Client: This site on the DUF2087 domain-containing protein from Micrococcaceae is mostly helical, with greasy side chains beside charged ones. How does a binder cover the former while accommodating the latter?

The target sequence is MTGDNAIPWQPVMAALANEQVLQVYAARVLGVDGPAFEKELRRLASVGLLTPGTYEPVAGVFDTILVANSAPKAEGIDKFFSSGMLTQLPMNPALRREVLEHLATRLIPEGETLGETDINRLLATVTTDIPTLRRALVDHGLLERNADGSAYRRR

The starting binder, an 85-residue minibinder, is SEEEWRREYYKFFFEISAFLIELFAAAKSEEEAAEVIRDFARIVSFFRSSKYTDEAEIERIRELLRAIASGDEEAFKKLIEIAKR

Predicted complex (target, then binder):
């Protein structure tokens, strides 16, 4: 069915959350002189925002992403958020996991490895206590980190 | 000039995109996240198709972009409505 086109929005948004990547993307989108570093161009191509090798903006890519990610999610967990911020994790274990799964699914792309700066930027939009939420995601098996904590990926 | 306009547009596109990325991460539901991505698509299309042709309209858009950079949510909504056309 329509959800089979594979540009998931999480890797795309994680890439754009990196300021250097976003600057390179903006320059390509607008056709202006700007940062054009090869590393960032390749990352943009790897997530589908630019064509491989030629690094041209992919037409209609966000519409494709929307089609691929049109799974609805009815939420009973909205009560744990205030003005977009997580107020606290639920005490009920099933609800707590549901909130953490929701956040992991929305913020952290599958199959991408993120630096701590990138993951923190994403988490900062829902909490002021970034280390606590990040640790909760790791503790619940929703986020993996390497031994020195420099790289994260979704489980 | 058109070159100066394009550089200004690049700067504001970058700032608006950063704002939209934060809204995406703050969305409470899949529907909110999808709406942010729709707004992103509209903004990308708008900025790619913009032309330096009407000084009055360009100045109006510039005023909106400055207001958005200072946190004006109503200015953002106005820009999205313009981009839908």
């Amino acid at each position: 069915m329509t959800g089979d086109n594979a540009i998931p929005w999480q890797p795309v948004m994680a890439a754009l959350a990196n300021e250097q990547v976003l600057q390179v993307y903006a320059a390509r989108v607008l056709g202006v002189d700007g940062p054009a570093f090869e590393k960032e161009l390749r990352r943009l191509a790897s997530v589908g925002l630019l064509t491989p090798g030629t690094y041209e903006p992919v037409a209609g890519v966000f519409d494709t992403i929307l089609v691929a990610n049109s799974a609805p999610k009815a939420e009973g967990i909205d009560k744990f958020f205030s003005s977009g911020m997580l107020t606290q994790l639920p005490m009920n274990p099933a609800l707590r996991r549901e909130v953490l799964e929701h956040l992991a699914t929305r913020l952290i792309p599958e199959g991408e490895t993120l630096g701590e700066t990138d993951i923190n930027r994403l988490l900062a939009t829902v909490t002021t206590d970034i280390p606590t939420l990040r640790r909760a995601l790791v503790d619940h098996g929703l986020l993996e980190r390497n031994a020195d904590g420099s790289a994260y990926r979704r489980r | 000039s058109e070159e100066e306009w394009r550089r200004e547009y690049y700067k504001f596109f970058f700032e608006i995109s950063a704002f939209l990325i934060e809204l995406f991460a703050a969305a409470k539901s899949e529907e909110e996240a999808a709406e942010v991505i729709r707004d992103f698509a509209r903004i990308v299309s708008f900025f790619r198709s913009s032309k330096y042709t009407d000084e009055a309209e360009i100045e109006r858009i510039r005023e909106l972009l400055r207001a958005i950079a200072s946190g004006d949510e109503e200015a953002f909504k106005k820009l999205i409505e313009i981009a839908k056309r």

Consultant: That depends on the size and polarity of each side chain it presents. Every structure and binding effect I describe is computed, not measured in a laboratory.

Client: Binder A27 sits in a loop, with no steady target contact. Does A27E do anything to predicted binding?

Consultant: Yes, it weakens it greatly, leaving no reliable pose. Glutamate may bring bulk and charge where neither fits, but the contacts don't explain it.

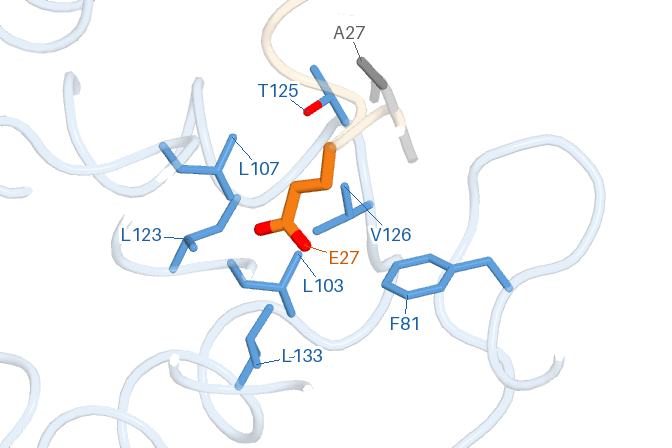
A27E superimposed on the earlier pose near target L123, T125 and V126, with the old side chain gray, the new one orange and target residues blue. Throughout, dashed lines are the polar contacts of just the one model drawn; the text counts only contacts that most of the models share.

Client: In the binder's first helix, I21 packs against target L16, A17 and L22. Say whether I21V hurts or helps in the predictions.

Consultant: It helps, and becomes the current lead. Valine keeps target L16 and A17 but gives up L22. Being one carbon smaller, it may let the helix settle more comfortably.

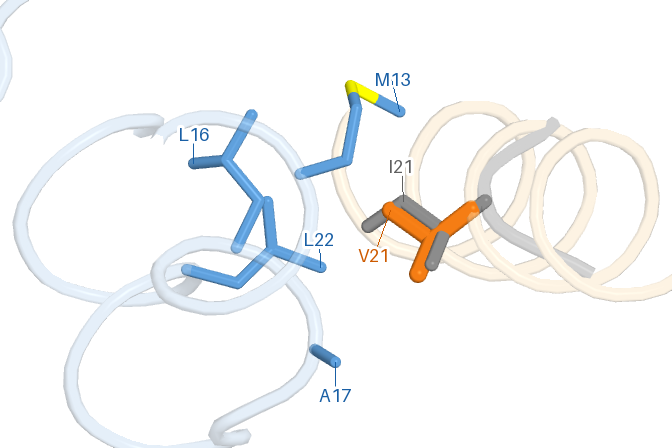
I21V with target M13, L16, A17 and L22.

Client: Binder K11, in that helix, has no lasting target contact. Is the K11Q variant predicted to bind more tightly than the current lead?

Consultant: No, about as tightly, so it isn't kept. Glutamine finds no partner either, suggesting this charge matters little.

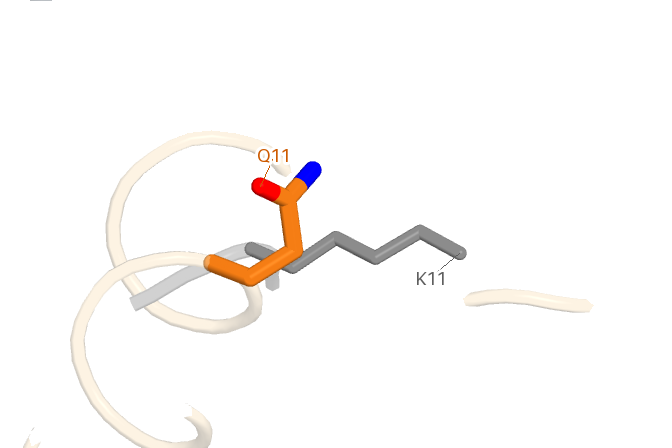
K11Q, with no target residue close enough to draw.

Client: Also in the first helix, F13 touches target A26, V29 and L30; F14 touches target E19, L22 and Q23; and F24 touches target W9 and M13. Does F13R+F14I+F24M change predicted binding?

Consultant: Yes, it weakens it sharply, and no convincing complex forms. Removing three rings probably strips away too much packing, though I can't single out one swap.

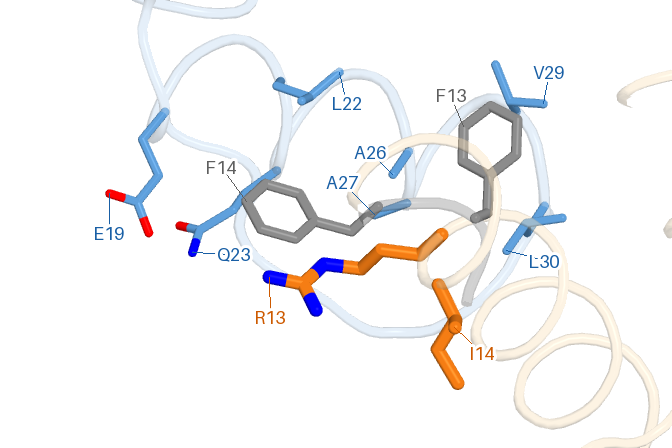
F13R and F14I superimposed on the earlier pose, with target L22, Q23, A26, V29 and L30.

Client: Binder A18 in the first helix grazes target L22, loop residue S29 has no steady contact, and A33 in the second helix meets target W9. Does A18K+S29G+A33Q hurt or help?

Consultant: It helps predicted binding, and all three swaps join the current lead. K18 forms a salt bridge with target E19 and packs against L22. G29 brushes target S83, while Q33 stays on W9. The unchanged binder E30 gains a salt bridge to target K73 and packing against G84. New charge pairs and a more flexible loop plausibly contribute, but no swap earns the credit alone.

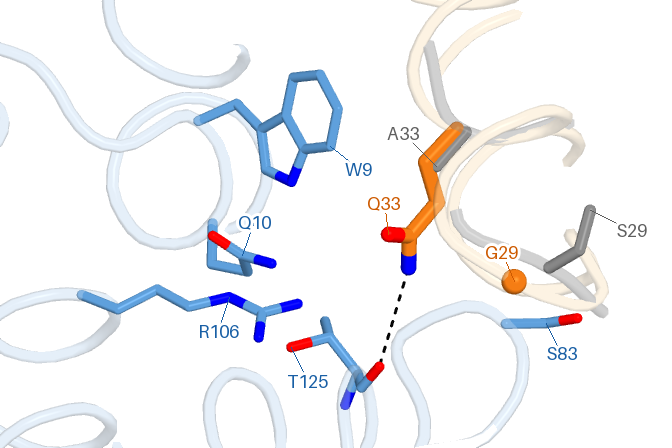
A33Q and S29G near target W9, Q10 and S83, with the old binder superimposed on the new pose.

Client: Binder F24 rests against target W9 and M13. Is F24K expected to bind more tightly than the current lead?

Consultant: No, far less tightly, with no trustworthy pose. Tryptophan and methionine offer a broad nonpolar surface, which probably suits a ring much better than a flexible, charged chain.

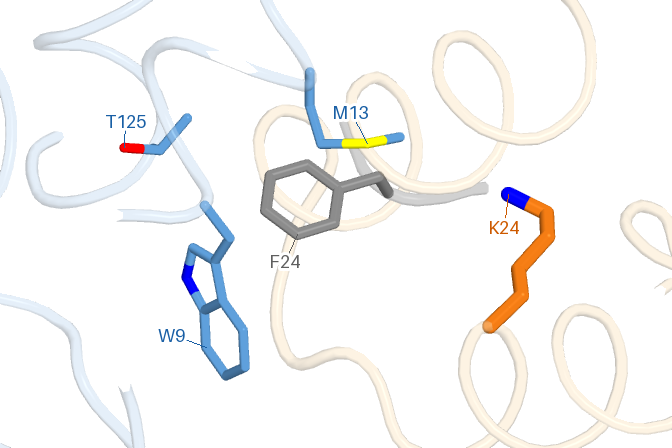
F24K superimposed on the earlier pose, with target W9, M13 and T125.

Client: Y10, in the first helix, hydrogen-bonds to the backbone of target Q23 and touches A26, A27 and V32. I37, in the second, contacts target W9, M13, F62 and L66. Does Y10F+F24K+I37V affect binding?

Consultant: Yes, predicted binding is much weaker, and the pose is uncertain. F24K does that by itself, so we learn little about losing the tyrosine hydroxyl or trimming the isoleucine.

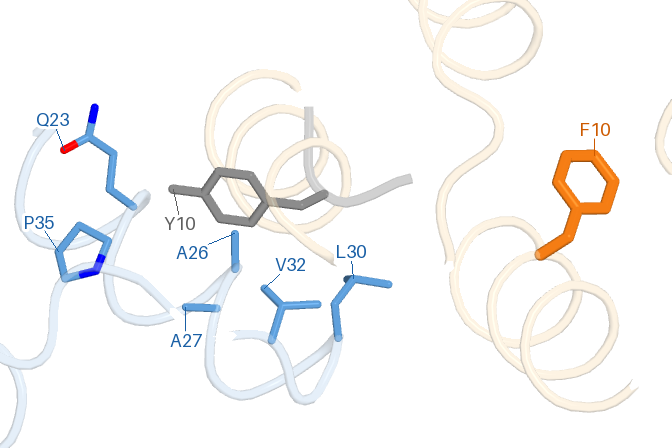
Y10F superimposed on the earlier pose, with target Q23, A26, A27 and V32.

Client: R6, in the first helix, hydrogen-bonds to target L30's backbone and touches V32. Binder F14 lies on target E19, L22 and Q23, and loop residue Y52 on target L30. Say whether R6Y+F14L+Y52F hurts or helps.

Consultant: Neither, by prediction, so the current lead stays. Y6 and F52 make no steady contacts, while L14 packs against target L22, Q23 and A26. Binder Y10 picks up target L30, and binder F13 loses target Y25. The lost contacts may be dispensable, or offset by the repacking.

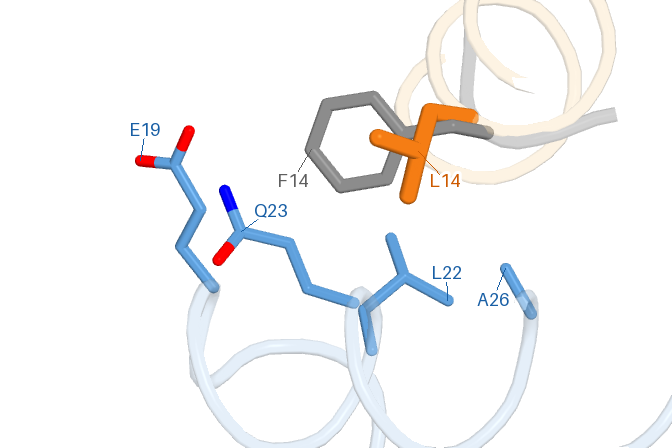
F14L with target E19, L22, Q23 and A26.

Client: In the second helix, R48 hydrogen-bonds to target V29's backbone and touches V29 and P57. Binder S45 nearby and T53 in a loop lack steady contacts. Does S45K+R48K+T53N bind more tightly than the current lead?

Consultant: No, it's predicted to bind about as tightly, and isn't kept. K48 loses target P57 but retains the hydrogen bond and packing with V29, so lysine seems an adequate substitute. The other two still have no partners.

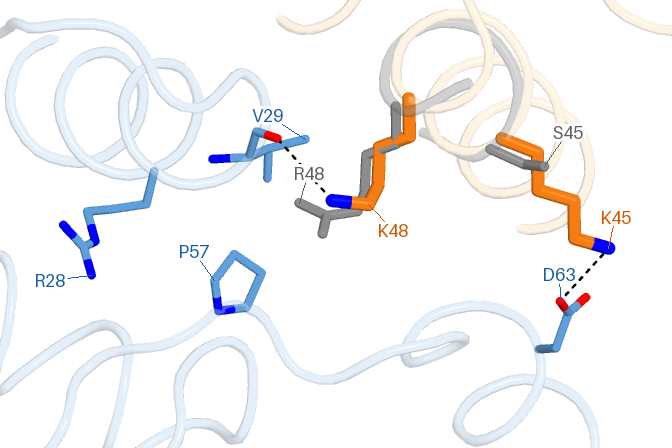
R48K and S45K with target R28, V29, P57 and D63.

Client: Binder F46 in the second helix, and K78 and E81 in the fourth, have no steady target contacts. Does F46L+K78E+E81R do anything?

Consultant: Yes, it weakens predicted binding. None of the new residues engages the target, though again binder Y10 gains target L30 and binder F13 loses target Y25. That shift also appears in a neutral variant, so the contacts don't explain the drop. The binder's own fold may be disturbed.

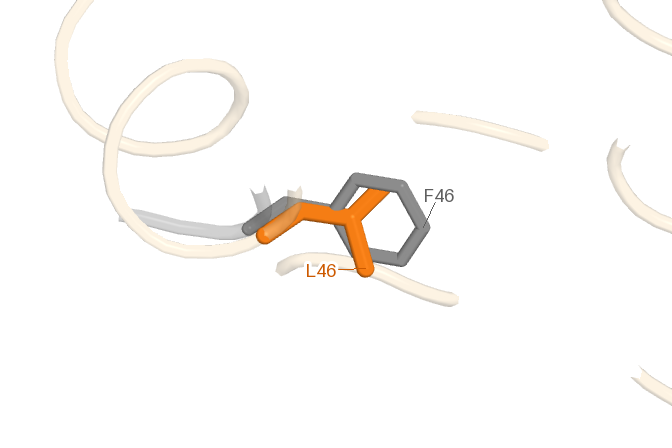
F46L, with no target residue close enough to draw.

Client: In the current lead's second helix, E30 forms salt bridges with target K73 and R106, touches W9 and G84, and shares a backbone hydrogen bond with S83. Binder Q33 meets target W9, and binder F47 meets target L30. Does E30L+Q33Y+F47L hurt or help?

Consultant: It hurts badly in the prediction, which settles on no dependable pose. Leucine cannot form those salt bridges, a plausible cause, but crowding by tyrosine or loss of the F47 ring could also matter.

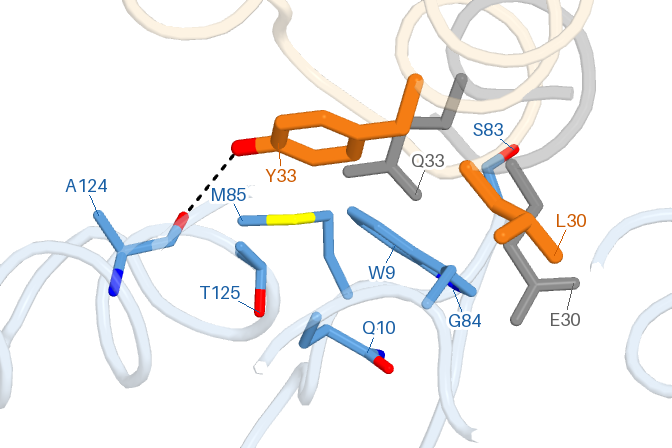
E30L and Q33Y with target W9, S83, G84 and T125.

Client: F40, in the second helix, packs against target M13, L16 and F62. Add swaps at binder R6, by target L30 and V32, and binder F14, by target L22 and its neighbors. Is R6Y+F14Y+F40V tighter than the current lead?

Consultant: No, it's predicted to be far weaker, without a credible pose. R6Y is tolerated in another combination, and I suspect valine leaves a hollow in that hydrophobic cluster, though F40V isn't isolated.

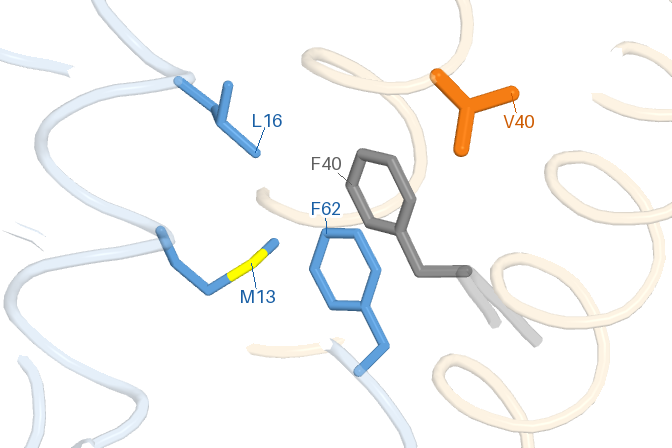
F40V superimposed on the earlier pose, with target M13, L16 and F62.

Client: Binder F13 now covers target Y25, A26, V29 and L30. Binder S17, a turn along, touches target L22, and binder F47 touches target L30. Does F13Y+S17K+F47M alter binding?

Consultant: Yes, predicted binding weakens greatly, and the binder sits differently. Y13 and K17 have no steady contacts, and M47 only skims target L22. A hydroxyl and a long charged chain may be hard to fit against this nonpolar face.

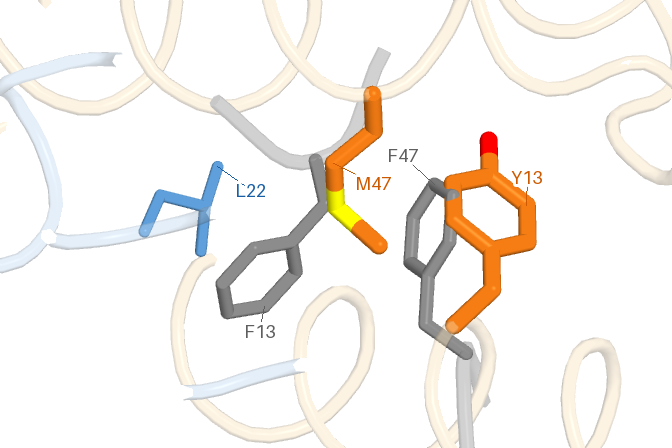
F13Y and F47M with target L22, the old binder superimposed on the new pose.

Client: Binder Y9, in the first helix, brushes target L30, beside F13's patch. Binder A41, in the second, brushes target F62 and D63. Say whether Y9A+F13W+A41F hurts or helps.

Consultant: It hurts predicted binding severely, and no clear pose emerges. Two side chains grow where the surfaces already meet, so crowding is plausible, though losing Y9 could contribute.

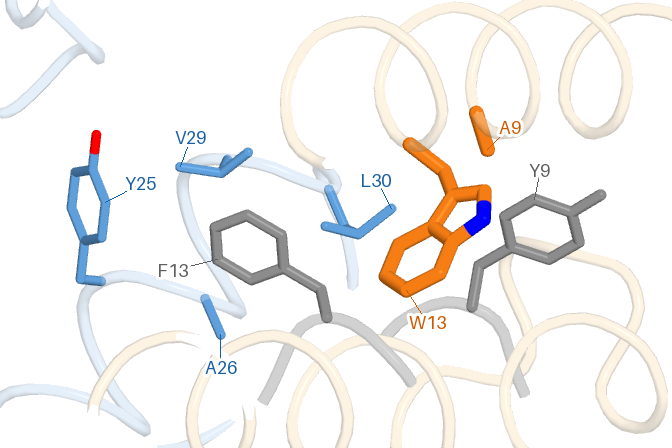
F13W and Y9A superimposed on the earlier pose, with target Y25, A26, V29 and L30.

Client: Binder E59, in the third helix, has no steady target contact. Does E59N bind more tightly than the current lead?

Consultant: No, the prediction is about the same, so it isn't adopted. Asparagine also stays clear of the target, which likely explains the indifference.

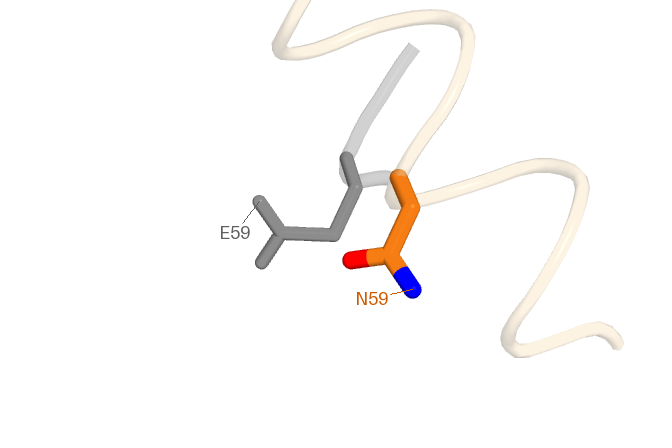
E59N, with no target residue close enough to draw.

Client: Binder Y10 and R48 hydrogen-bond to the target backbone at Q23 and V29 respectively, and binder K18 pairs with target E19. Does Y10R+K18R+R48Y do anything?

Consultant: Yes, it weakens predicted binding greatly, and the placement becomes unreliable. K18R preserves the charge, so I suspect the other swaps, which could disrupt both hydrogen bonds and their surrounding packing.

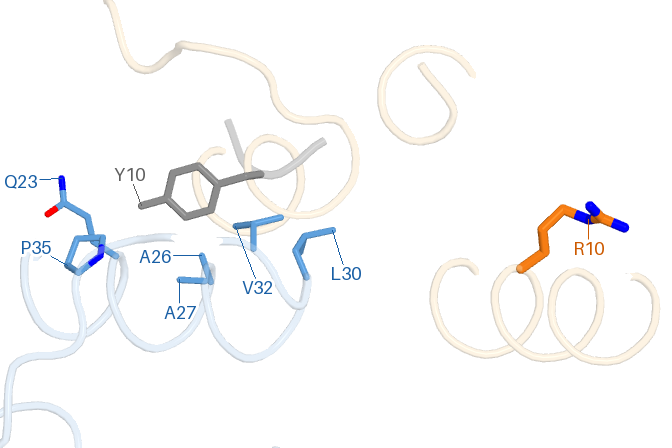
Y10R superimposed on the earlier pose, with target Q23, A26, A27 and V32.

Client: Binder F14 contacts target E19, L22 and Q23. Does F14Y alone hurt or help?

Consultant: Neither, as modelled, and the current lead stands. Tyrosine keeps target L22 and Q23 but loses E19, and binder K18 slips off target L22. This partly polar edge seems to accept a hydroxyl, which strengthens the suspicion against F40V in the earlier combination.

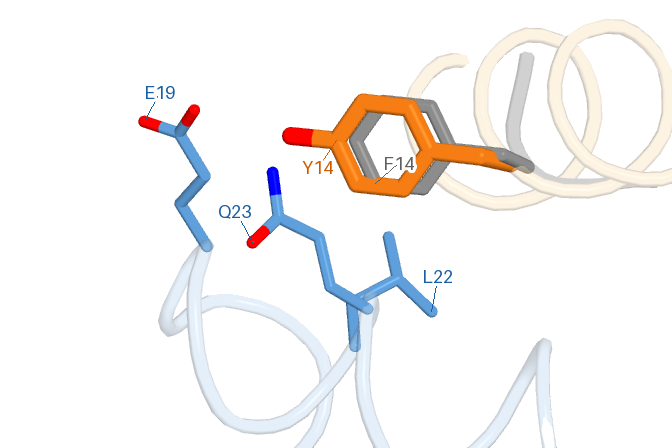
F14Y with target E19, L22 and Q23.

Client: R38, in the second helix, packs against target L66. Binder R6 and F13 both contact target L30. Is R6A+F13I+R38K tighter than the current lead?

Consultant: No, it's expected to be much weaker, with no well-defined pose. Isoleucine may cover less of the target than the ring does. Every variant altering F13 fares badly, but each carries other swaps too.

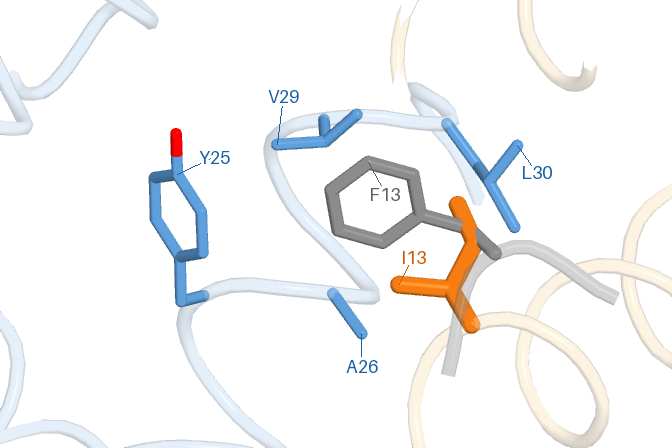
F13I with target Y25, A26, V29 and L30.

Client: Binder F40 sits against target M13, L16 and F62. Does F40Y do anything to binding?

Consultant: Yes, predicted binding falls steeply. The pose shifts, and Y40 merely grazes target M13. Binder E30 loses its salt bridge to target K73, and binder R48 its hydrogen bond to target V29. This cluster probably has neither room nor a partner for a hydroxyl.

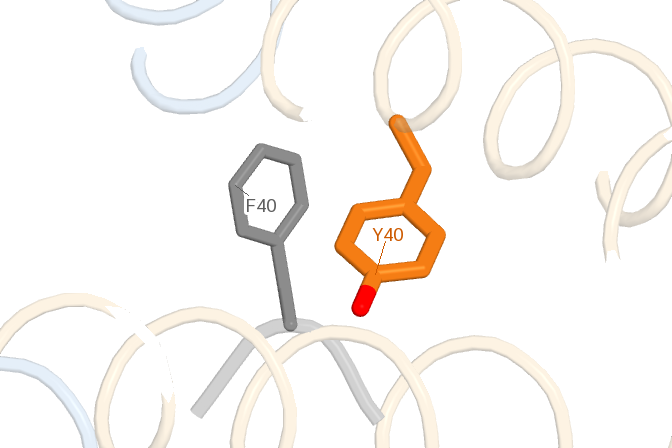
F40Y with the old binder superimposed on the new pose and no target residue close enough to draw.

Client: Which design comes out best overall?

Consultant: The one carrying A18K+I21V+S29G+A33Q. It is predicted to bind better than the start, with a confidently modelled interface.

Its sequence is SEEEWRREYYKFFFEISKFLVELFAAAKGEEEQAEVIRDFARIVSFFRSSKYTDEAEIERIRELLRAIASGDEEAFKKLIEIAKR

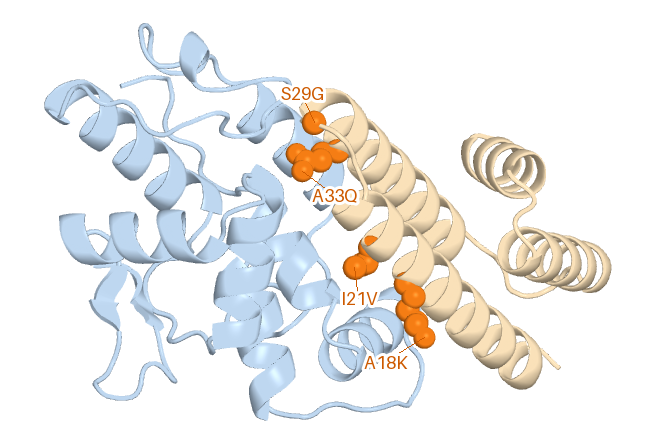
The final complex, with the target pale blue, the binder pale orange and the side chains that differ from the start as orange spheres.

Client: What does this target want from a binder?

Consultant: The predictions favor two helices presenting closely fitted hydrophobic side chains. Binder F24, I37 and F40 cover the patch around target W9, M13, L16 and F62, with valine preferred to isoleucine at binder position 21. Binder Y10, F13 and F47 cover the patch around target A26, V29 and L30, although the evidence for these three, and for I37, comes from contacts and combined swaps.

Around those patches, the favored design pairs binder K18 with target E19 and binder E30 with target K73 and R106, alongside binder G29 and Q33. Binder position 48 appears to accept arginine or lysine for bonding to the target backbone, and position 14 accepts phenylalanine, tyrosine or, in combination, leucine.

The clearest things to avoid in the binder are lysine at 24, tyrosine at 40 and glutamate at 27. Even positions without steady target contacts deserve care, since swapping them can weaken predicted binding.